The surface that this nanobody covered on its target, a bacterial HigA family antitoxin (the antidote protein of an addiction module), was largely helical, with exposed phenylalanines and aliphatic side chains bordered by glutamates and a short loop.

Target sequence: MMRNQMRPIHPGEILREEFVVPFGMSGNALARALHVPANRINAILNESRNLTADTALRLARFFGTTPEFWMNLQKTYELRLAEVSTGVVIQRSIKPNQPGLASPDRSSSPKRSKKVA

Starting nanobody: QVQLVESGGGLVQAGGSLRLSCTASGRNISTDINAWFRQAPGKEREFLATVMAGNGNTYYMDSVKGRFTISRDKGKNTVYLQMDSLKPEDTAVYYCTALNVGVTYRRYWGQGTQVTVSS

The two are predicted to dock like this:
Amino acid sequence: MMRNQMRPIHPGEILREEFVVPFGMSGNALARALHVPANRINAILNESRNLTADTALRLARFFGTTPEFWMNLQKTYELRLAEVSTGVVIQRSIKPNQPGLASPDRSSSPKRSKKVA
Amino acid sequence: QVQLVESGGGLVQAGGSLRLSCTASGRNISTDINAWFRQAPGKEREFLATVMAGNGNTYYMDSVKGRFTISRDKGKNTVYLQMDSLKPEDTAVYYCTALNVGVTYRRYWGQGTQVTVSS
């Protein structure tokens, strides 16, 4: 049975492949248009720097998207990155909270078998 | 299976108009970014226009701005390219795409439809 597992996709990949490249822009030209340092944009396009809310606002103004379009890409990237790196460990080690079962050390739930300080 | 099928291409005289359609099956394109590209013989594939997911904002390359209009009908699962004031330089195979950028990042391509503009 095949699970659908999307790889983490940095917002810089979307910016590069779906906007910058098709529009025939350079990273430097985009940075000038956004009034930001070139290294900020080039690092995002190279996927070495996160896309911040300030950048999202500037991209939204320039390209006519919403700022949320860019922030959702960044959010999804961060979640997918964390899931790929530690997701299985988290699912195996942390139990969902179940209030009916969360009675702390029921007074009658002795762990008599083991006494650790 | 996801499929995009273009239609509406053909031969048209310079100054004329055509409307291309791209109907999707196997997925709902209302949440995708939709775009049109074209490729003339011996040239690289060229981006033309896009319509954004959600809010429906559109973008056009300068070469087609004012002459081409991208739109979509969510109820028919179809994206359109209205092409007006056609020129011989617009002769190409036209491709539609649907790009999902949410949980899955996938770009789907149609097979293309030929547009030939004669003088």

Numbering runs sequentially along each chain rather than following an antibody scheme. All structures and binding outcomes here are predictions from modelled interfaces, not measurements. A script chose the substitutions, and each variant was built on and compared with the best so far, called the working design.

## Variant 1: CDR3

Benchmarked against the starting design, V101L+T104Q ranked lower for predicted binding. Binder V101 had rested against target F69 and L73, while binder T104 only grazed target M6. The variant could not be placed reliably, leaving the cause unclear, and was dropped.

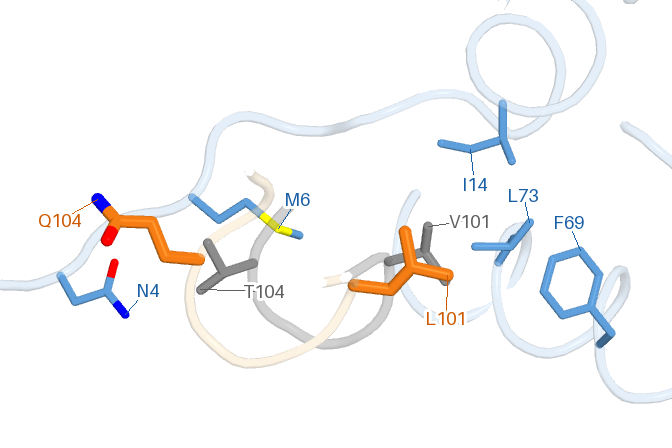
V101L+T104Q laid onto the earlier pose near target M6, F69 and L73, with old side chains gray, new ones orange and target residues blue. Throughout, dashed lines are the polar contacts of just the one model drawn; a bond that most other predictions lack is treated as absent in the text.

## Variant 2: CDR1 and CDR2

For I33M+T50W+M52Y, the predicted verdict was strongly favorable. Binder T50 had made no steady contact, whereas tryptophan reached target F19, F23 and F63. As the pose shifted, binder Y52 lay against target T65, T66 and F69, hydrogen-bonding to T66, and binder residue 33 moved from target F69 to F19. Covering exposed phenylalanines plausibly helped, though no substitution was isolated. This became the working design.

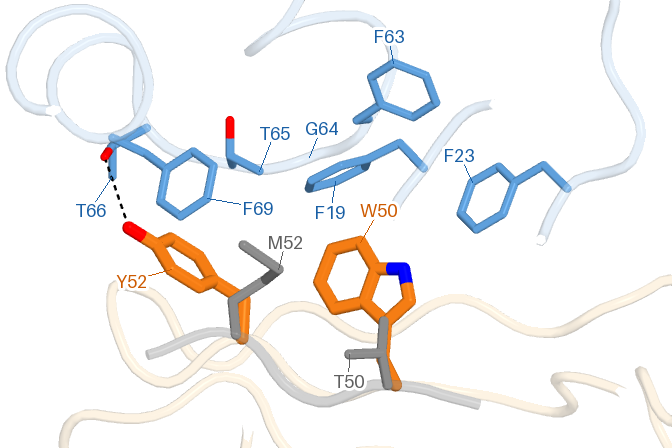
M52Y and T50W with target F19, F23, F63, T66 and F69.

## Variant 3: CDR2 and CDR3

Y59E+L99Y+R107L had far lower predicted affinity. No dependable pose emerged. Previously, binder Y59 had touched target F23, and binder L99 had lain against target E18, which formed a salt bridge with binder R107. Losing that charge pair or putting a carboxylate beside a phenylalanine could each have been costly.

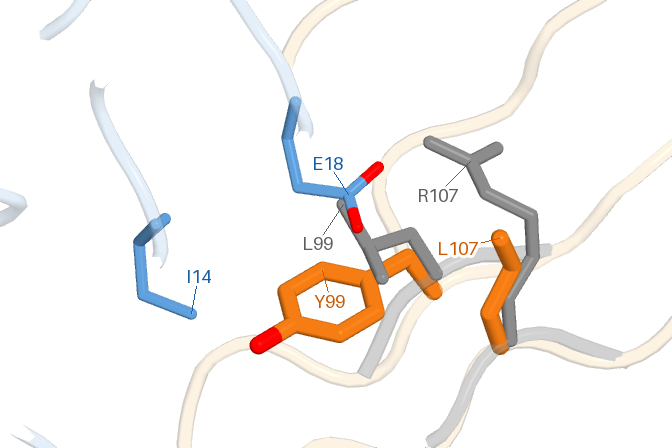
L99Y and R107L laid onto the earlier pose beside target I14 and E18.

## Variant 4: positions 59 and 103

The binding outlook for Y59M+V103Y was likely positive. Binder M59 kept the contact with target F23 and added F63, perhaps because a flexible chain fitted better between the rings. Binder Y103 left target N4 for T76 and R80, where a ring can lie along arginine's long side chain. Both were carried forward.

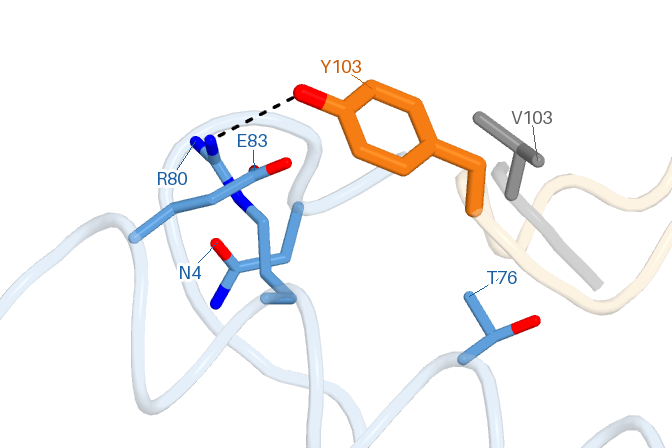
V103Y with target N4, T76 and R80.

## Variant 5: CDR3

Against the working design, Y103Q+R107A ranked far lower for predicted binding. It removed both the ring lying on target T76 and R80 and the charge paired with target E18. The model found no convincing placement, and the two losses could not be separated.

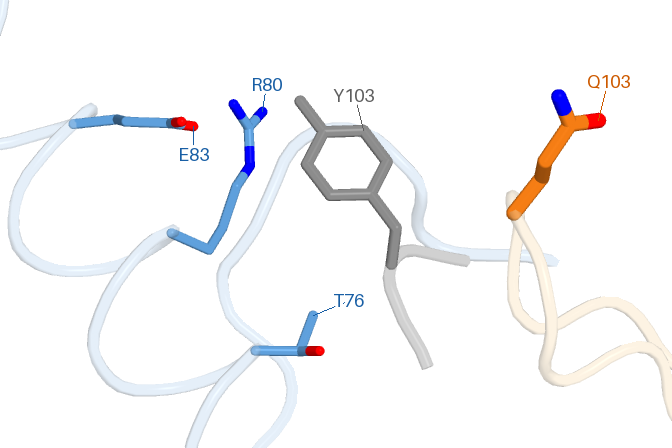
Y103Q laid onto the earlier pose near target T76 and R80.

## Variant 6: CDR2

The computed verdict on W50Y+M59I was favorable. Binder residue 50 had lain on target F19 and F23; as tyrosine it reached target E18 and hydrogen-bonded to its backbone. Binder I59 retained target F23 and F63, while binder Y52 traded target T66 and F69 for F19 and a hydrogen bond to the F63 backbone. Better-placed polar groups may explain the gain, and both substitutions were kept.

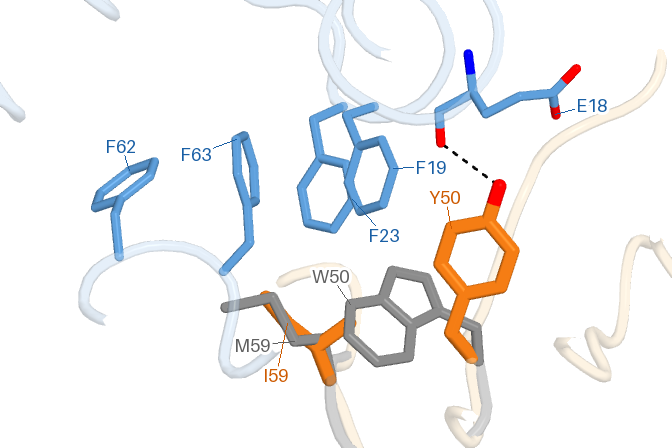
W50Y+M59I near target E18, F19, F23 and F63, with the old binder laid onto the new pose.

## Variant 7: CDR1 and CDR2

M33Y+I59V had similar predicted affinity to the working design. Binder Y33 kept target F69 but lost F19, and the shorter binder V59 kept target F23 but lost F63. Binder Y50 gained target F23 while easing off E18. These changes seemed tolerable together, but the working design stayed.

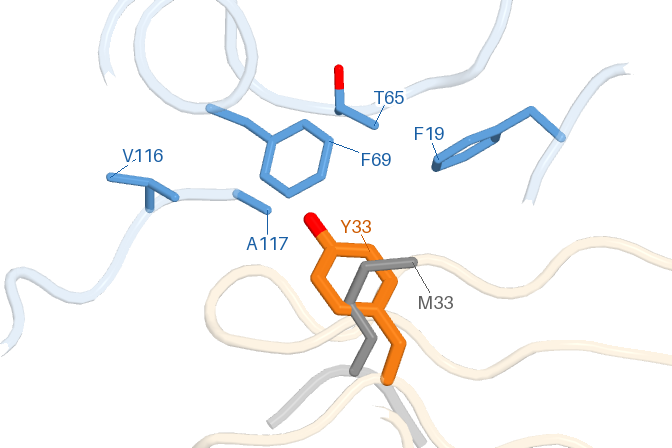
M33Y with target F19, T65 and F69.

## Variant 8: positions 52 and 105

For Y52F+Y105F, the predicted outlook was strongly negative. Binder Y52 had hydrogen-bonded to the target F63 backbone, and binder Y105 to target E18 while covering I9, E13 and I14. Without the hydroxyls the pose shifted: binder F52 moved toward target T66 and F69, and binder F105 to target L73 and T76. One or both hydroxyls probably held the binder in register.

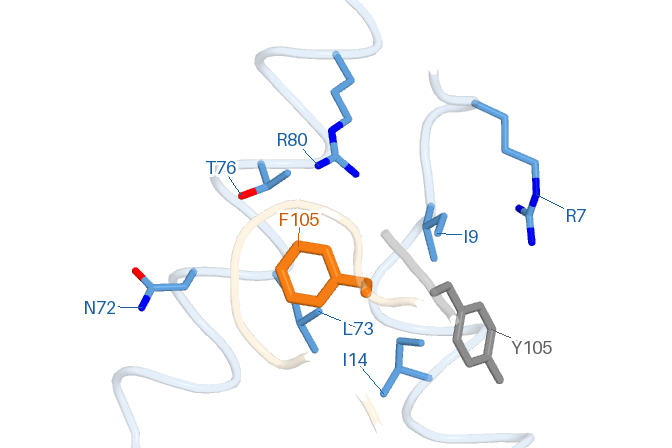
Y105F with target I9, I14, L73 and T76.

## Variant 9: CDR1 and CDR2

Benchmarked against the working design, T31I+G54Q ranked higher for predicted binding. Binder G54 had merely brushed target A117, whereas glutamine lay against target T66 and hydrogen-bonded to it. Binder residue 31 made no steady contact in either form, so glutamine was the likelier contributor, though it was not tested alone. Both were carried forward.

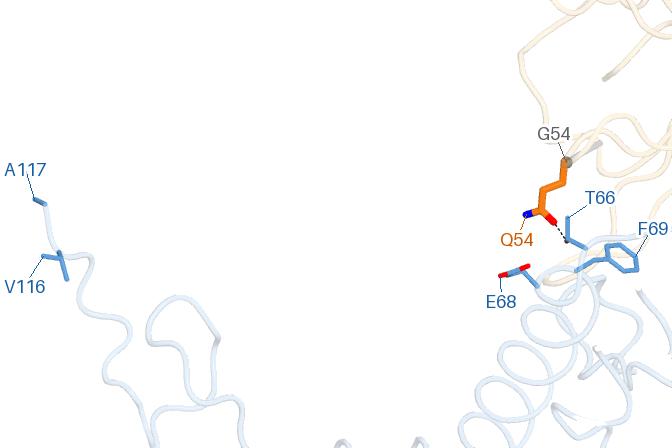
G54Q with target T66, E68 and A117.

## Variant 10: CDR3

Y103M+R107D drew an unfavorable predicted verdict. Binder M103 only skimmed target Q5 and R80, where tyrosine had rested on T76 and R80. Binder D107 replaced the salt bridge with a negative charge near target E18, and binder Y50 lost its hydrogen bonds to that glutamate. Repulsion and looser packing probably both counted.

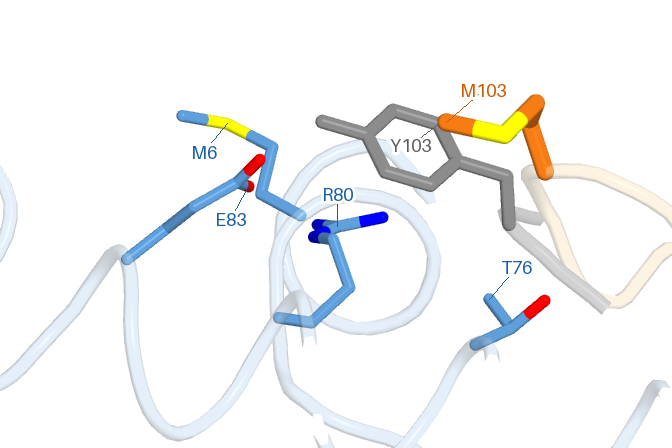
Y103M with target T76 and R80.

## Variant 11: CDR2 and CDR3

Predicted affinity for N57L+R107Y was far lower. The complex could not be modelled with confidence. Leucine has no side-chain group to replace binder N57's hydrogen bond to the target G64 backbone, and tyrosine has no positive charge to offer target E18.

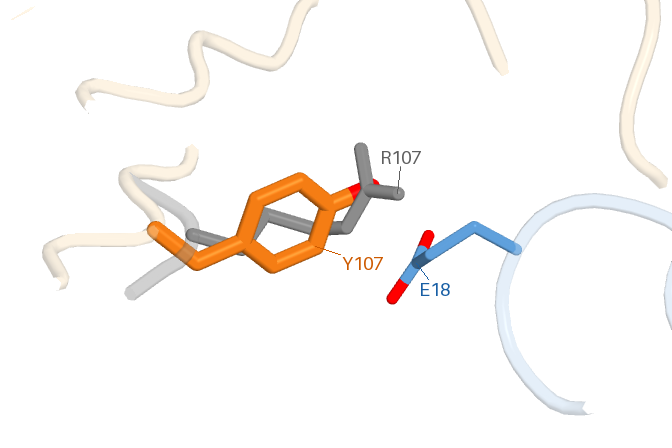
R107Y laid onto the earlier pose beside target E18.

## Variant 12: positions 50 and 105

The modelled outlook for Y50H+Y105N was strongly negative. Binder Y50 had hydrogen-bonded to both the backbone and side chain of target E18 while touching F19 and F23; histidine kept only the phenylalanine contacts. In a shifted pose, binder N105 abandoned target E13, I14 and E18 and bonded to the backbone of I9 and L73, apparently a poor exchange.

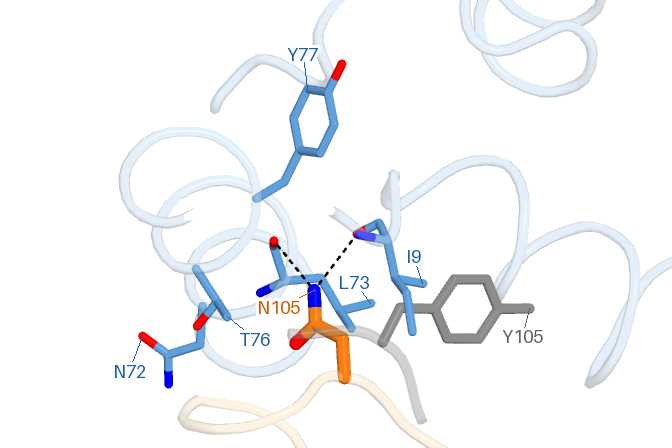
Y105N near target I9, L73 and T76, with the old binder laid onto the new pose.

## Variant 13: CDR2 and CDR3

Relative to the working design, Y52R+G102E ranked far lower for predicted binding. Binder Y52 had nestled against target F19 and F63 to T65, while binder G102 grazed target I9, L73 and T76. No reliable pose was found, so the cost of bringing charges near these uncharged surfaces remained a conjecture.

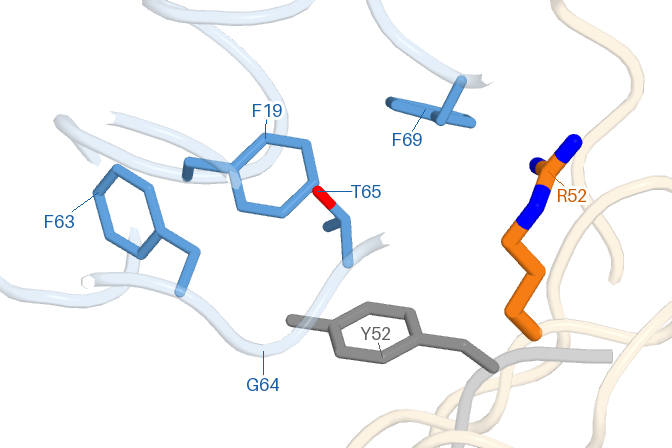
Y52R with target F19, F63, G64 and T65.

## Variant 14: CDR3

The predicted verdict on G102N+Y105L was strongly unfavorable. Binder N102 found no steady partner, and binder L105 kept only target I9, losing E13, I14 and E18. The pose shifted, drawing binder Y52 off target F19 and F63. Hydrophobicity alone seemed insufficient at position 105.

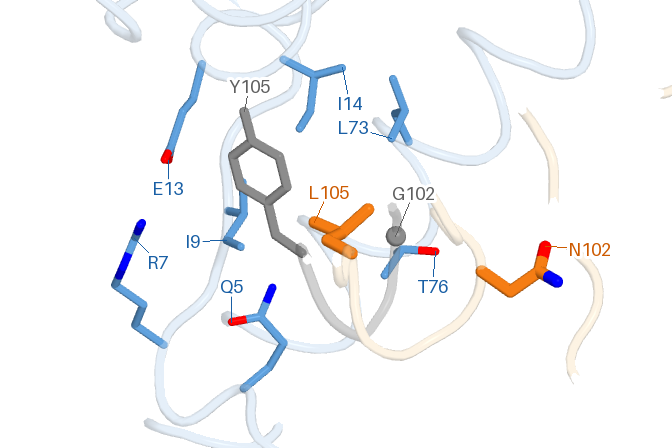
Y105L and G102N with target I9, E13, I14 and L73.

## Variant 15: CDR2

Y52L+I59Y had lower predicted affinity. Binder L52 retained only target T65, giving up F19, G64 and F63 with its backbone hydrogen bond. Binder Y59 touched target F23 but, unlike isoleucine, missed F63. Poorer coverage of the phenylalanines was a plausible cause.

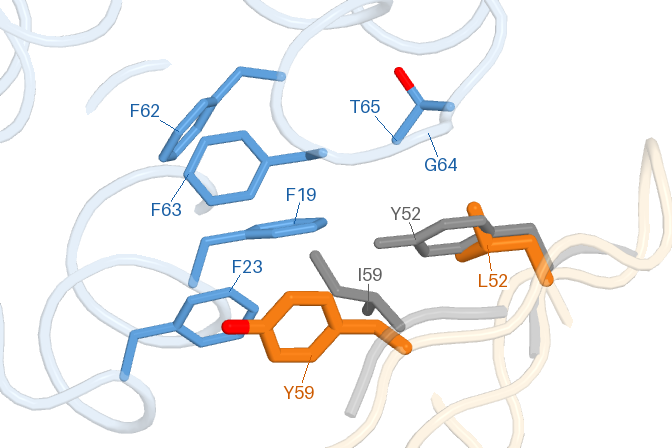
Y52L+I59Y with target F19, F23, F63 and T65.

## Variant 16: CDR2

For Y50T+Y52E+I59V, the computed outlook was strongly negative. Binder T50 lost steady contact, and binder V59 reached only target F23. Binder E52 left target F19 and F63 to hydrogen-bond with T66, which binder Q54 released. The new bonds apparently could not repay the loss of both rings.

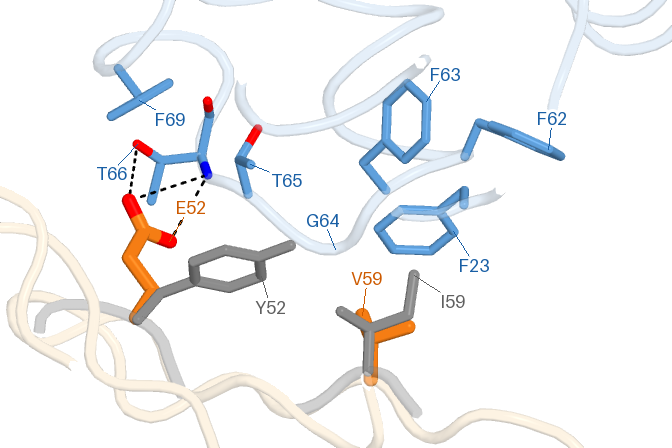
Y52E and I59V with target F23, F63, T65 and T66.

## Variant 17: CDR2

Measured by predicted binding, Y50T+Q54L ranked below the working design. Binder T50 gave up tyrosine's hold on target E18, F19 and F23. Binder L54 still touched target T66 but could not hydrogen-bond to it. Either loss may have contributed.

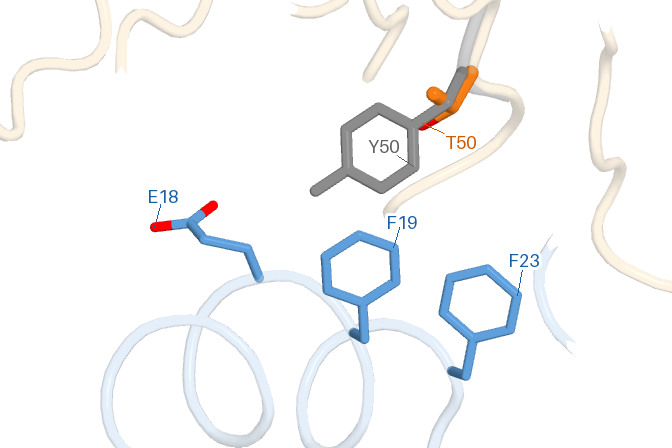
Y50T with target E18, F19 and F23.

## The final design

Variant 9 was the best overall, with a confidently modelled interface and far better predicted binding than the start. It differed from the starting design by T31I+I33M+T50Y+M52Y+G54Q+Y59I+V103Y.

Final sequence: QVQLVESGGGLVQAGGSLRLSCTASGRNISIDMNAWFRQAPGKEREFLAYVYAQNGNTIYMDSVKGRFTISRDKGKNTVYLQMDSLKPEDTAVYYCTALNVGYTYRRYWGQGTQVTVSS

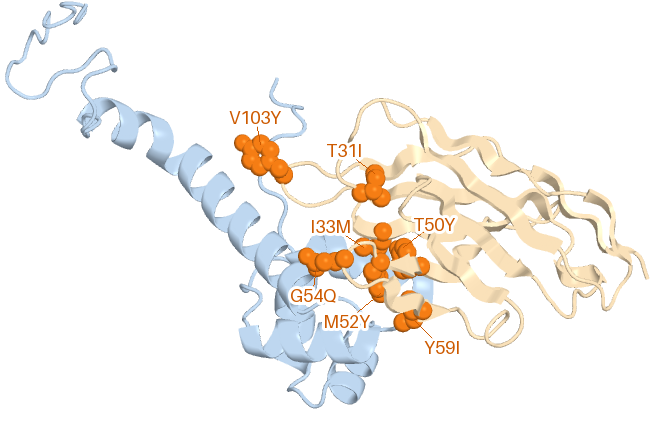
The final complex, with the target pale blue, the binder pale orange and side chains that differ from the start as orange spheres.

## What this target wants

The predictions favored hydrophobic cover for target F19, F23, F63 and F69, supplied by binder M33, F47, Y50, Y52, I59 and V101. Binder positions 50 and 52 did best with tyrosines, whose rings covered the phenylalanines and whose hydroxyls could reach nearby polar groups. Position 59 suited isoleucine or methionine, which reached both target F23 and F63.

They also favored surrounding target E18 with a positive charge from binder R107 and hydrogen bonds from binder Y50 and Y105, the latter also covering target I9 and I14. At the edges, the preferred designs had amides at binder positions 54, 55 and 57 facing target G64 and T66, and a tyrosine at binder position 103 against target T76 and R80.

The changes to avoid were replacing binder R107, especially with an acid that would face target E18, exchanging the tyrosines at 50, 52, 103 or 105, and placing charges against the phenylalanines. Every replacement of R107, Y52 or Y105 came with worse predicted binding, but always alongside other substitutions, so the importance of each position remains an inference.